# Mutating a minibinder against a 2-oxoacid:ferredoxin oxidoreductase subunit

The target is 2-oxoacid:ferredoxin oxidoreductase subunit gamma from Candidatus Ratteibacteria.

Target sequence: MKSITSKIIIGGVGGQGVLTLGKLLAYAGMGEKREVSCLPSYGAEMRGGYAFCTLIISTEEIFSPVVSQADIGIFMDRSSLEKFKERIEKNGTILINSSLIKDKFPHRNLKVMRIPATKLAEKIGDVRVANIIMAGALLKILQLQKKKFLSSESLKEALKEVLPAKPELINLNKKAIEEGEKISFSL

Starting binder: MSKSEKLVEKYKKKLQKLIEKVNDGSEKDFEKVLKKIIKLAEKEDAKFAKKMMSLLTAANAKILMKNDKAYEKMQGLFKDAFMKLEELLKEKSQ

Predicted starting complex, target first:
Amino acid sequence: MKSITSKIIIGGVGGQGVLTLGKLLAYAGMGEKREVSCLPSYGAEMRGGYAFCTLIISTEEIFSPVVSQADIGIFMDRSSLEKFKERIEKNGTILINSSLIKDKFPHRNLKVMRIPATKLAEKIGDVRVANIIMAGALLKILQLQKKKFLSSESLKEALKEVLPAKPELINLNKKAIEEGEKISFSL
Amino acid sequence: MSKSEKLVEKYKKKLQKLIEKVNDGSEKDFEKVLKKIIKLAEKEDAKFAKKMMSLLTAANAKILMKNDKAYEKMQGLFKDAFMKLEELLKEKSQ
């Protein structure tokens, strides 16, 4: 089996949505029997309202949780994109919440995937699931990259690990994952 | 199994037990184990230090998943341990 690793930076504001997304992806990766690392920001790093999480998912043992350069970025807002975009490797992929990041940024030969996550979350019924829509979009991107780290099933099963045990909340977030999976990306 | 591999397995089990019962009062228990791991990594070869880095990386992720409050209290301990292990690995590779 070929060794495959993805290093992911997730950025946003308000910490809770970013950490929840990082934990969801980590739990889903563990559900697929992958090695995972999740290192969220705390303390002084949270000053200025930023939240970020670095995630590693791998078929092999993870040597260090430290991510200096990531191959995938997920950015919920403009300020986190601007703060962390230089930590995305050349020819890396970024997924941006196009509801909040309106500008077009062909920068450093990055592959930019635009997800109207906040607008889709509003249509589903709760803007707070915008982060979970991004998880579904990430699944689609990983499938296109032929990286079998996650599945729709592992993401959905992981929801109960990061959300309160309320059926209506779980079902809402399952819809959010599905909406992210349906997003059609232009080449 | 070599003595180094037996040490790795010993601390893997110690970490698993601590994680199973992790709470926001667990900081001192993890500190004691981390200090012992660092002392051993100073004496052992790079292969041991790499294995310890990997075990701590997995433990850190599991603690975060099981108990946010405990993780917040211990993040400094784990970050310090990662930094020390990285420094040791750089020294051992020269």

Every structure here, and every gain, loss or tie, is computed rather than measured.

## 1. D68E

To ask a basic question, what does D68E do to affinity for the target? It is predicted to leave it about the same. D68, on the binder's fourth helix, forms a salt bridge with target K23, and the longer glutamate keeps it. A bridge between binder K79 and target E45 disappears at no evident cost. The starting design remains the incumbent, the best so far.

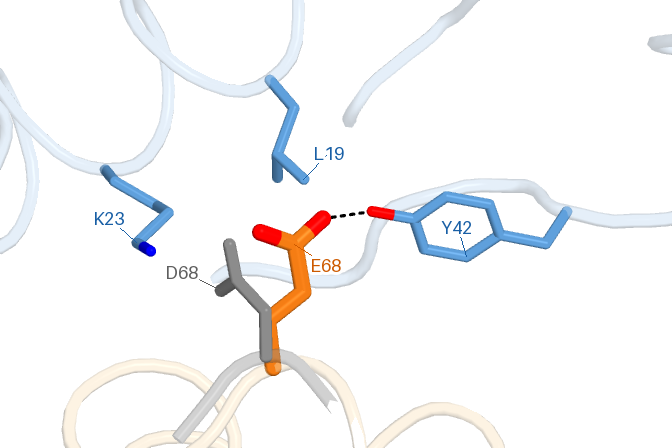
D68E beside target L19, K23 and Y42, with the old side chain gray, the new one orange and target residues blue. In every panel, a dashed line is a polar contact in that particular model; the discussion ignores those that don't recur across predictions.

## 2. K50R

Does K50R make this a better binder? No, the prediction is hardly different. On the third helix, lysine and arginine both rest against target F63, probably because each offers the ring a long hydrocarbon stem. K50 stays.

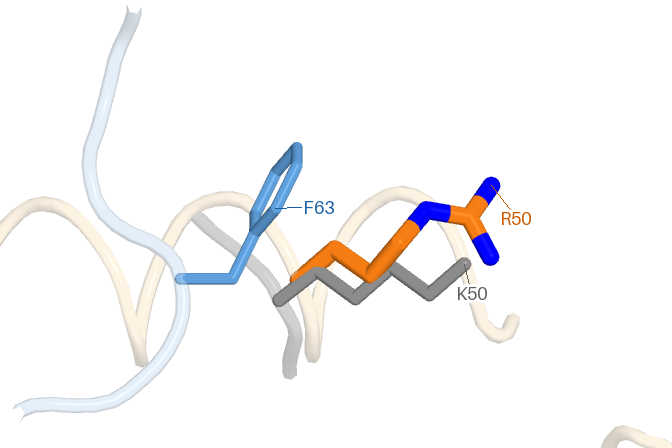
K50R with target F63.

## 3. L64R

Is L64R harmful or helpful? Harmful, by the prediction. L64, on the third helix, nestles among target L19, K23, C38 and P40, whereas the arginine variant cannot be placed reliably on the target. A positive charge presumably suits neither this largely nonpolar patch nor the neighboring lysine. The leucine is kept.

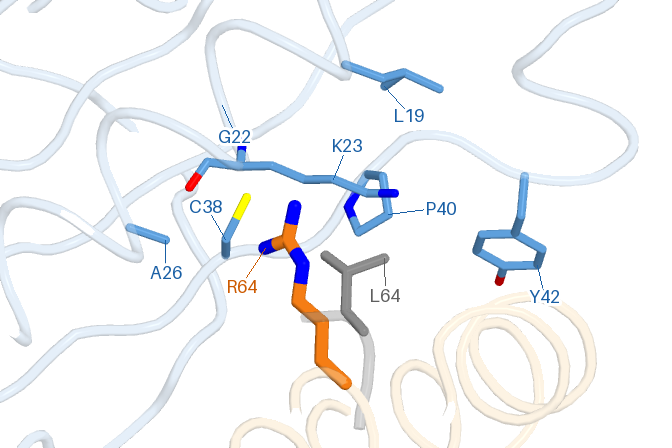
L64R among target L19, K23, C38, P40 and Y42.

## 4. M65V

Could M65V cost the binder some of its grip? No, the modelled grip stays much as before. M65, on the third helix, touches target K23 and Y27, and its backbone hydrogen-bonds to Y27. Valine retains only the packing against Y27, so the methionine's other contacts appear dispensable. The incumbent is unchanged.

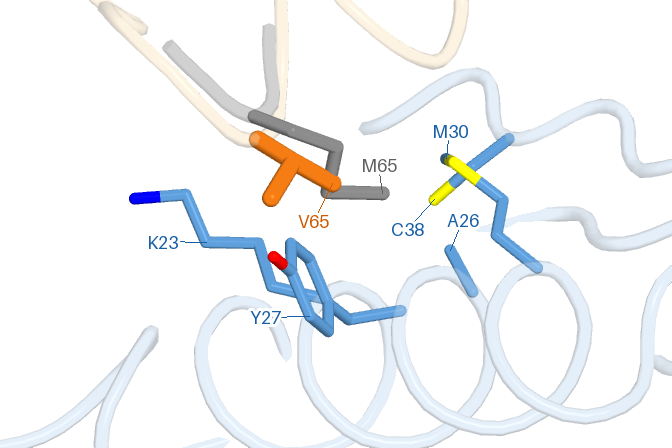
M65V near target K23, A26, Y27 and M30.

## 5. Q75V

What does Q75V do to affinity? It raises it, in the model. Glutamine on the fourth helix lies against target Y42, and valine meets both Y42 and P40. Binder K79 now also touches Y42 and hydrogen-bonds to the P40 backbone, while binder N60 bonds to the backbone of target C38. A few contacts go, including the bridge from binder K51 to target E61. A compact nonpolar side chain may let this target loop settle more closely. Q75V becomes the incumbent.

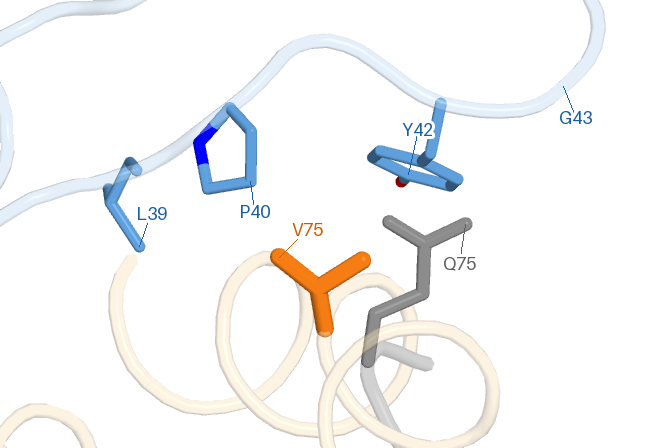
Q75V with target L39, P40, Y42 and G43.

## 6. L64E

Does L64E improve the binder? No, it is predicted to make a far worse one. The incumbent's leucine contacts target K23 and C38, and with glutamate no dependable bound arrangement emerges. Although an acid might have paired with K23, both charges have now fared badly here, suggesting that the site needs a hydrophobic residue. L64 stays.

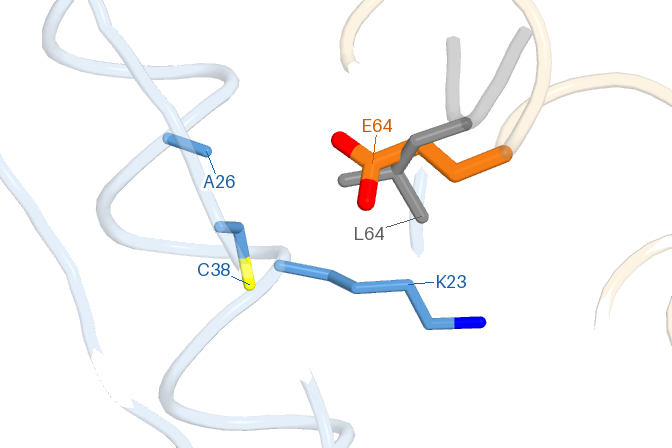
L64E, laid onto the earlier design's pose, with target K23, A26 and C38.

## 7. D68T

Does D68T hurt or help? Neither, as far as the model can tell. Threonine trades the salt bridge to target K23 for a hydrogen bond, which implies that a negative charge at this position is optional. The mutation is not carried forward.

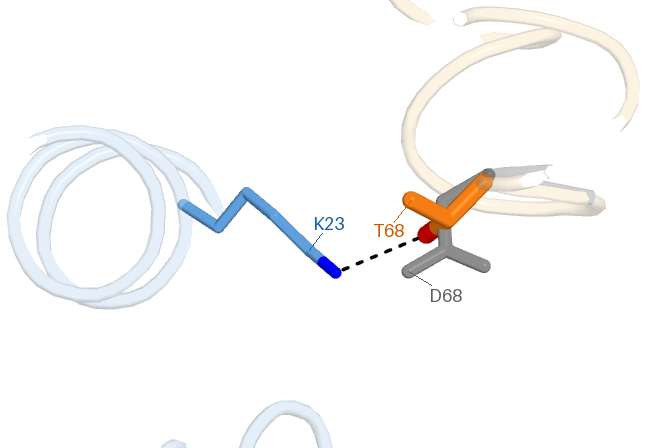
D68T with target K23.

## 8. V75A

Could V75A loosen the binder's hold? No, the computed hold is about the same. Alanine keeps the contact with target Y42 but gives up P40. Binder K79 loses some packing, while binder E72 reaches Y42. Valine's earlier advantage may therefore owe more to replacing glutamine with something small and nonpolar than to touching P40. The incumbent keeps V75.

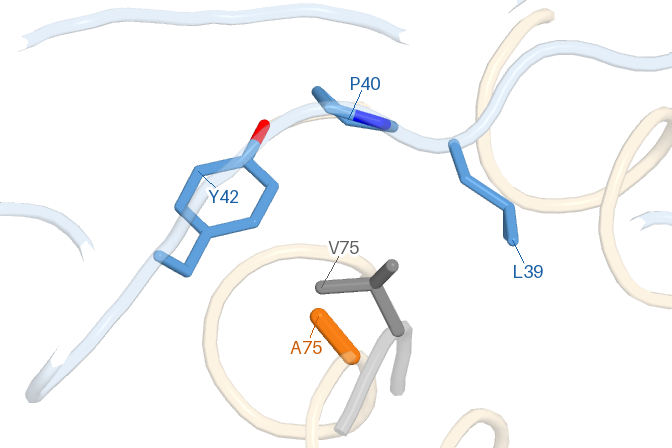
V75A beside target L39, P40 and Y42.

## 9. K79P

How does K79P affect affinity? It reduces the predicted affinity. K79, on the fourth helix, lies along target L39 and Y42, hydrogen-bonds to the P40 backbone and pairs with E45. The proline variant has no convincing position on the target. Proline lacks both the reach and the charge, and may also distort the helix; these effects cannot be separated here. K79 is retained.

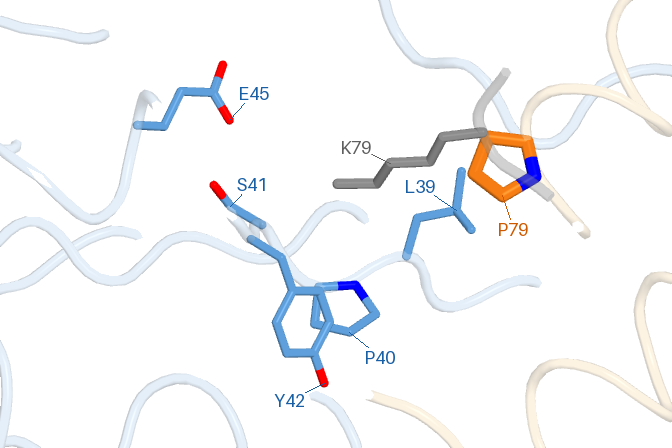
K79P with target L39, P40, S41, Y42 and E45.

## 10. G76W

Is the binder any better with G76W? No, it is modelled as about equal. Glycine on the fourth helix only grazes target Y42, and the much larger tryptophan does no more, with minor contact shifts elsewhere. The added bulk seems to find little surface to cover, and G76 stays.

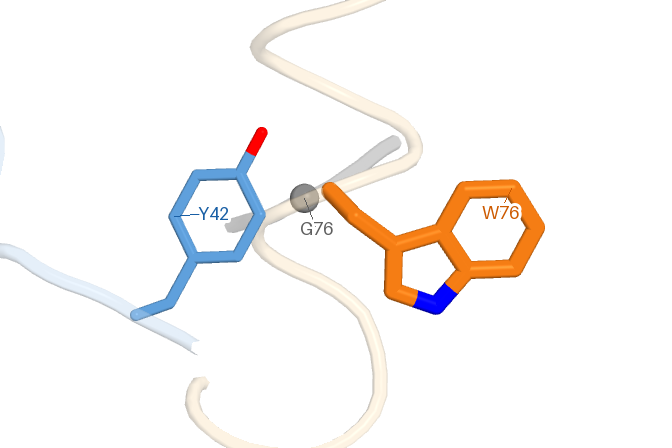
G76W near target Y42.

## 11. M65F

Is M65F harmful or helpful? Neither, according to the prediction. Methionine now touches target Y27 and M30. Phenylalanine adds A26 and V36 and preserves the backbone bond to Y27, though binder N60 loses its bond to target C38. With valine also tolerated, this position seems to accept nonpolar residues of quite different sizes. M65 remains.

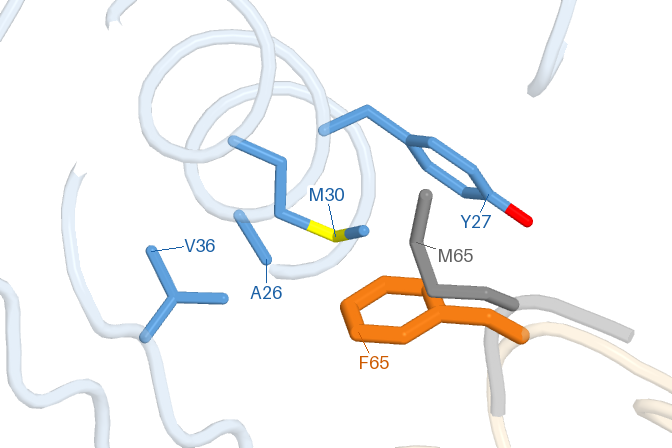
M65F among target A26, Y27, M30 and V36.

## 12. S54D

Could S54D cost the binder some grip? Yes, the predicted grip loosens greatly. S54, on the third helix, sits against target E61 and hydrogen-bonds to it. With aspartate, the model finds no trustworthy way to dock the binder. Repulsion between two neighboring acids is the likely reason, and the serine is kept.

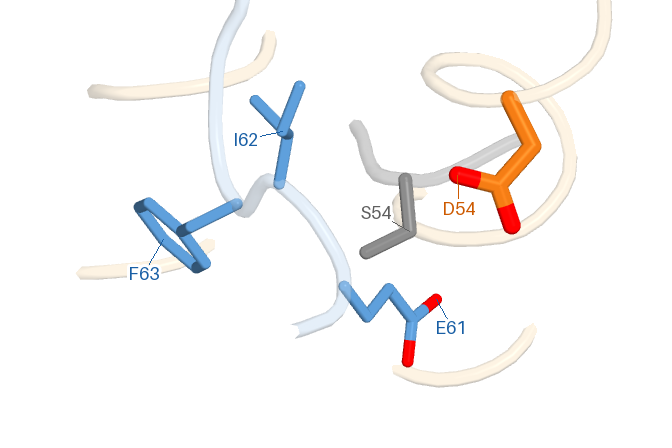
S54D beside target E61, I62 and F63.

## 13. D68W

What happens to affinity with D68W? The predicted affinity rises sharply. Tryptophan gives up the salt bridge and instead lies against target K23 and C38. Binder V75 reaches target L39 and the backbone of binder L64 bonds to target Y27, while binder S54 and N60 lose hydrogen bonds. Since aspartate, glutamate and threonine performed alike, the gain plausibly comes from a broad ring covering nonpolar surface, including the stem of K23. The new incumbent carries Q75V/D68W.

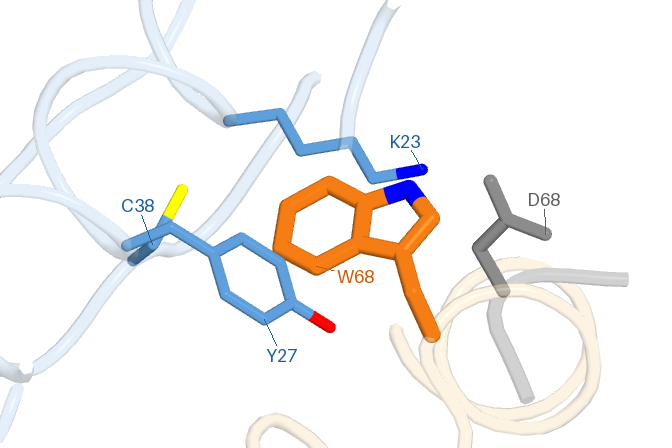
D68W with target K23, Y27 and C38.

## 14. M53L

Does M53L make a better binder? No, a worse one, by the prediction. On the third helix, both residues contact target F63 and S64. Elsewhere, the bond from binder L64 to target Y27 is lost, and binder T57 and D80 gain contacts. These changes do not clearly explain the decline. M53 stays.

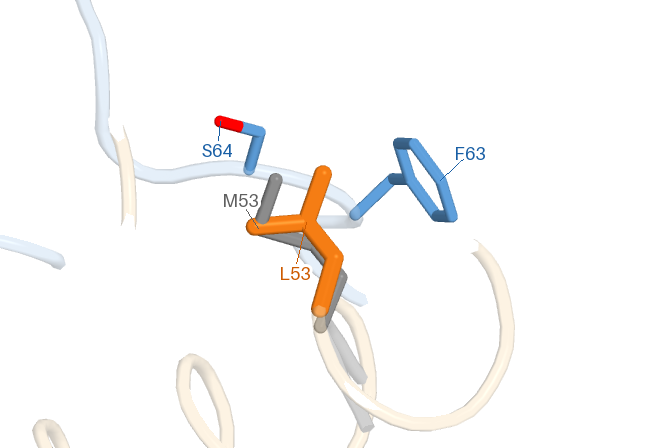
M53L with target F63 and S64.

## 15. T57I

Is T57I a harm or a help? A help, in the model. Threonine on the third helix touches target I62 and P65 and hydrogen-bonds to the F63 backbone. Isoleucine forgoes that bond but fits against S37, I62, F63, S64 and P65. Binder K51 and S54 recover their polar links to target E61, though binder W68 leaves target K23. Filling this hollow with hydrocarbon appears to be worth more than the hydrogen bond. T57I joins the incumbent.

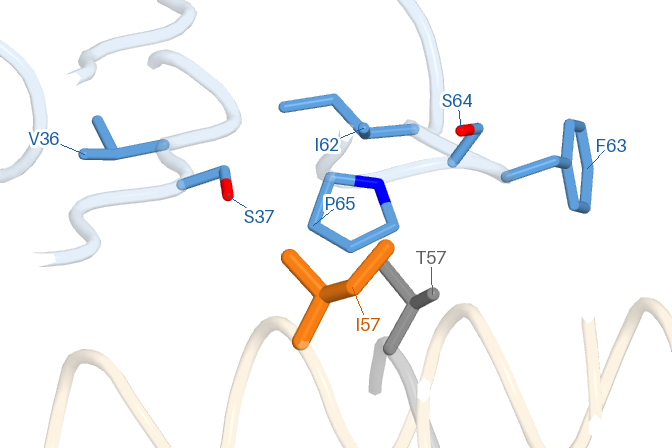
T57I among target V36, S37, I62, F63, S64 and P65.

## 16. N60D

Could N60D weaken the binder's grip? Yes, the computed grip is far weaker. N60, on the third helix, hydrogen-bonds to the backbone of target C38 in this incumbent, and the aspartate variant yields no reliable complex. Earlier variants lost that bond without suffering, so the likelier problem is a negative charge pressed against the target's strand, where it cannot donate a hydrogen bond as asparagine can. N60 stays.

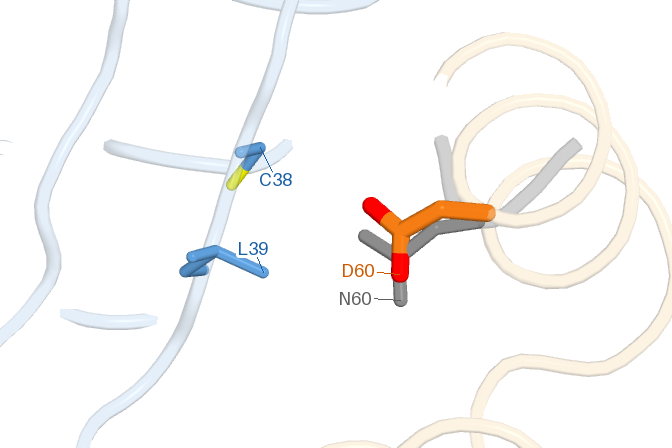
N60D beside target C38 and L39.

## What this target wants from a binder

The best design carries T57I/D68W/Q75V and is predicted to bind far better than the starting one, with a confidently modelled interface.

Final binder: MSKSEKLVEKYKKKLQKLIEKVNDGSEKDFEKVLKKIIKLAEKEDAKFAKKMMSLLIAANAKILMKNWKAYEKMVGLFKDAFMKLEELLKEKSQ

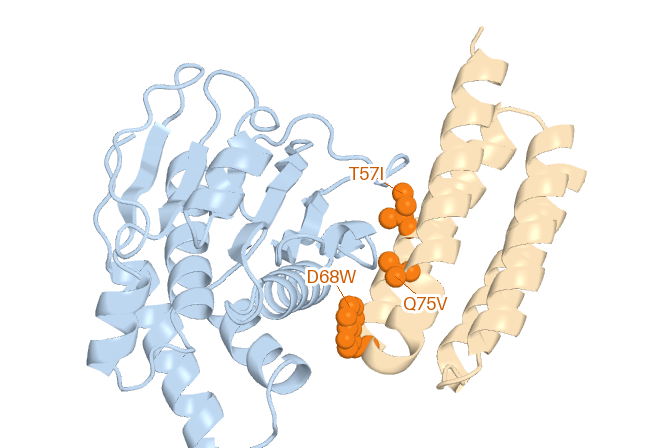
The final complex, with the target pale blue, the binder pale orange and the side chains that differ from the start as orange spheres.

The predictions favor nonpolar coverage from the binder's third and fourth helices. They prefer isoleucine at 57, against target S37 and I62 through P65, with methionine rather than leucine beside it at 53. They favor leucine at 64, against target K23, C38 and P40, and a large aromatic at 68, where tryptophan finally rests on target L19 and P40. Position 75 does well with a small nonpolar residue facing target Y42.

Around these, the predictions support keeping uncharged hydrogen-bonding residues at 54 and 60, facing target E61 and the C38 backbone, and lysine at 79, reaching target E45. Positions 50, 65 and 76 tolerate the substitutions tried but gain nothing from them. The changes to avoid, on these predictions, are either charge at 64, aspartate at 54 or 60, and proline at 79.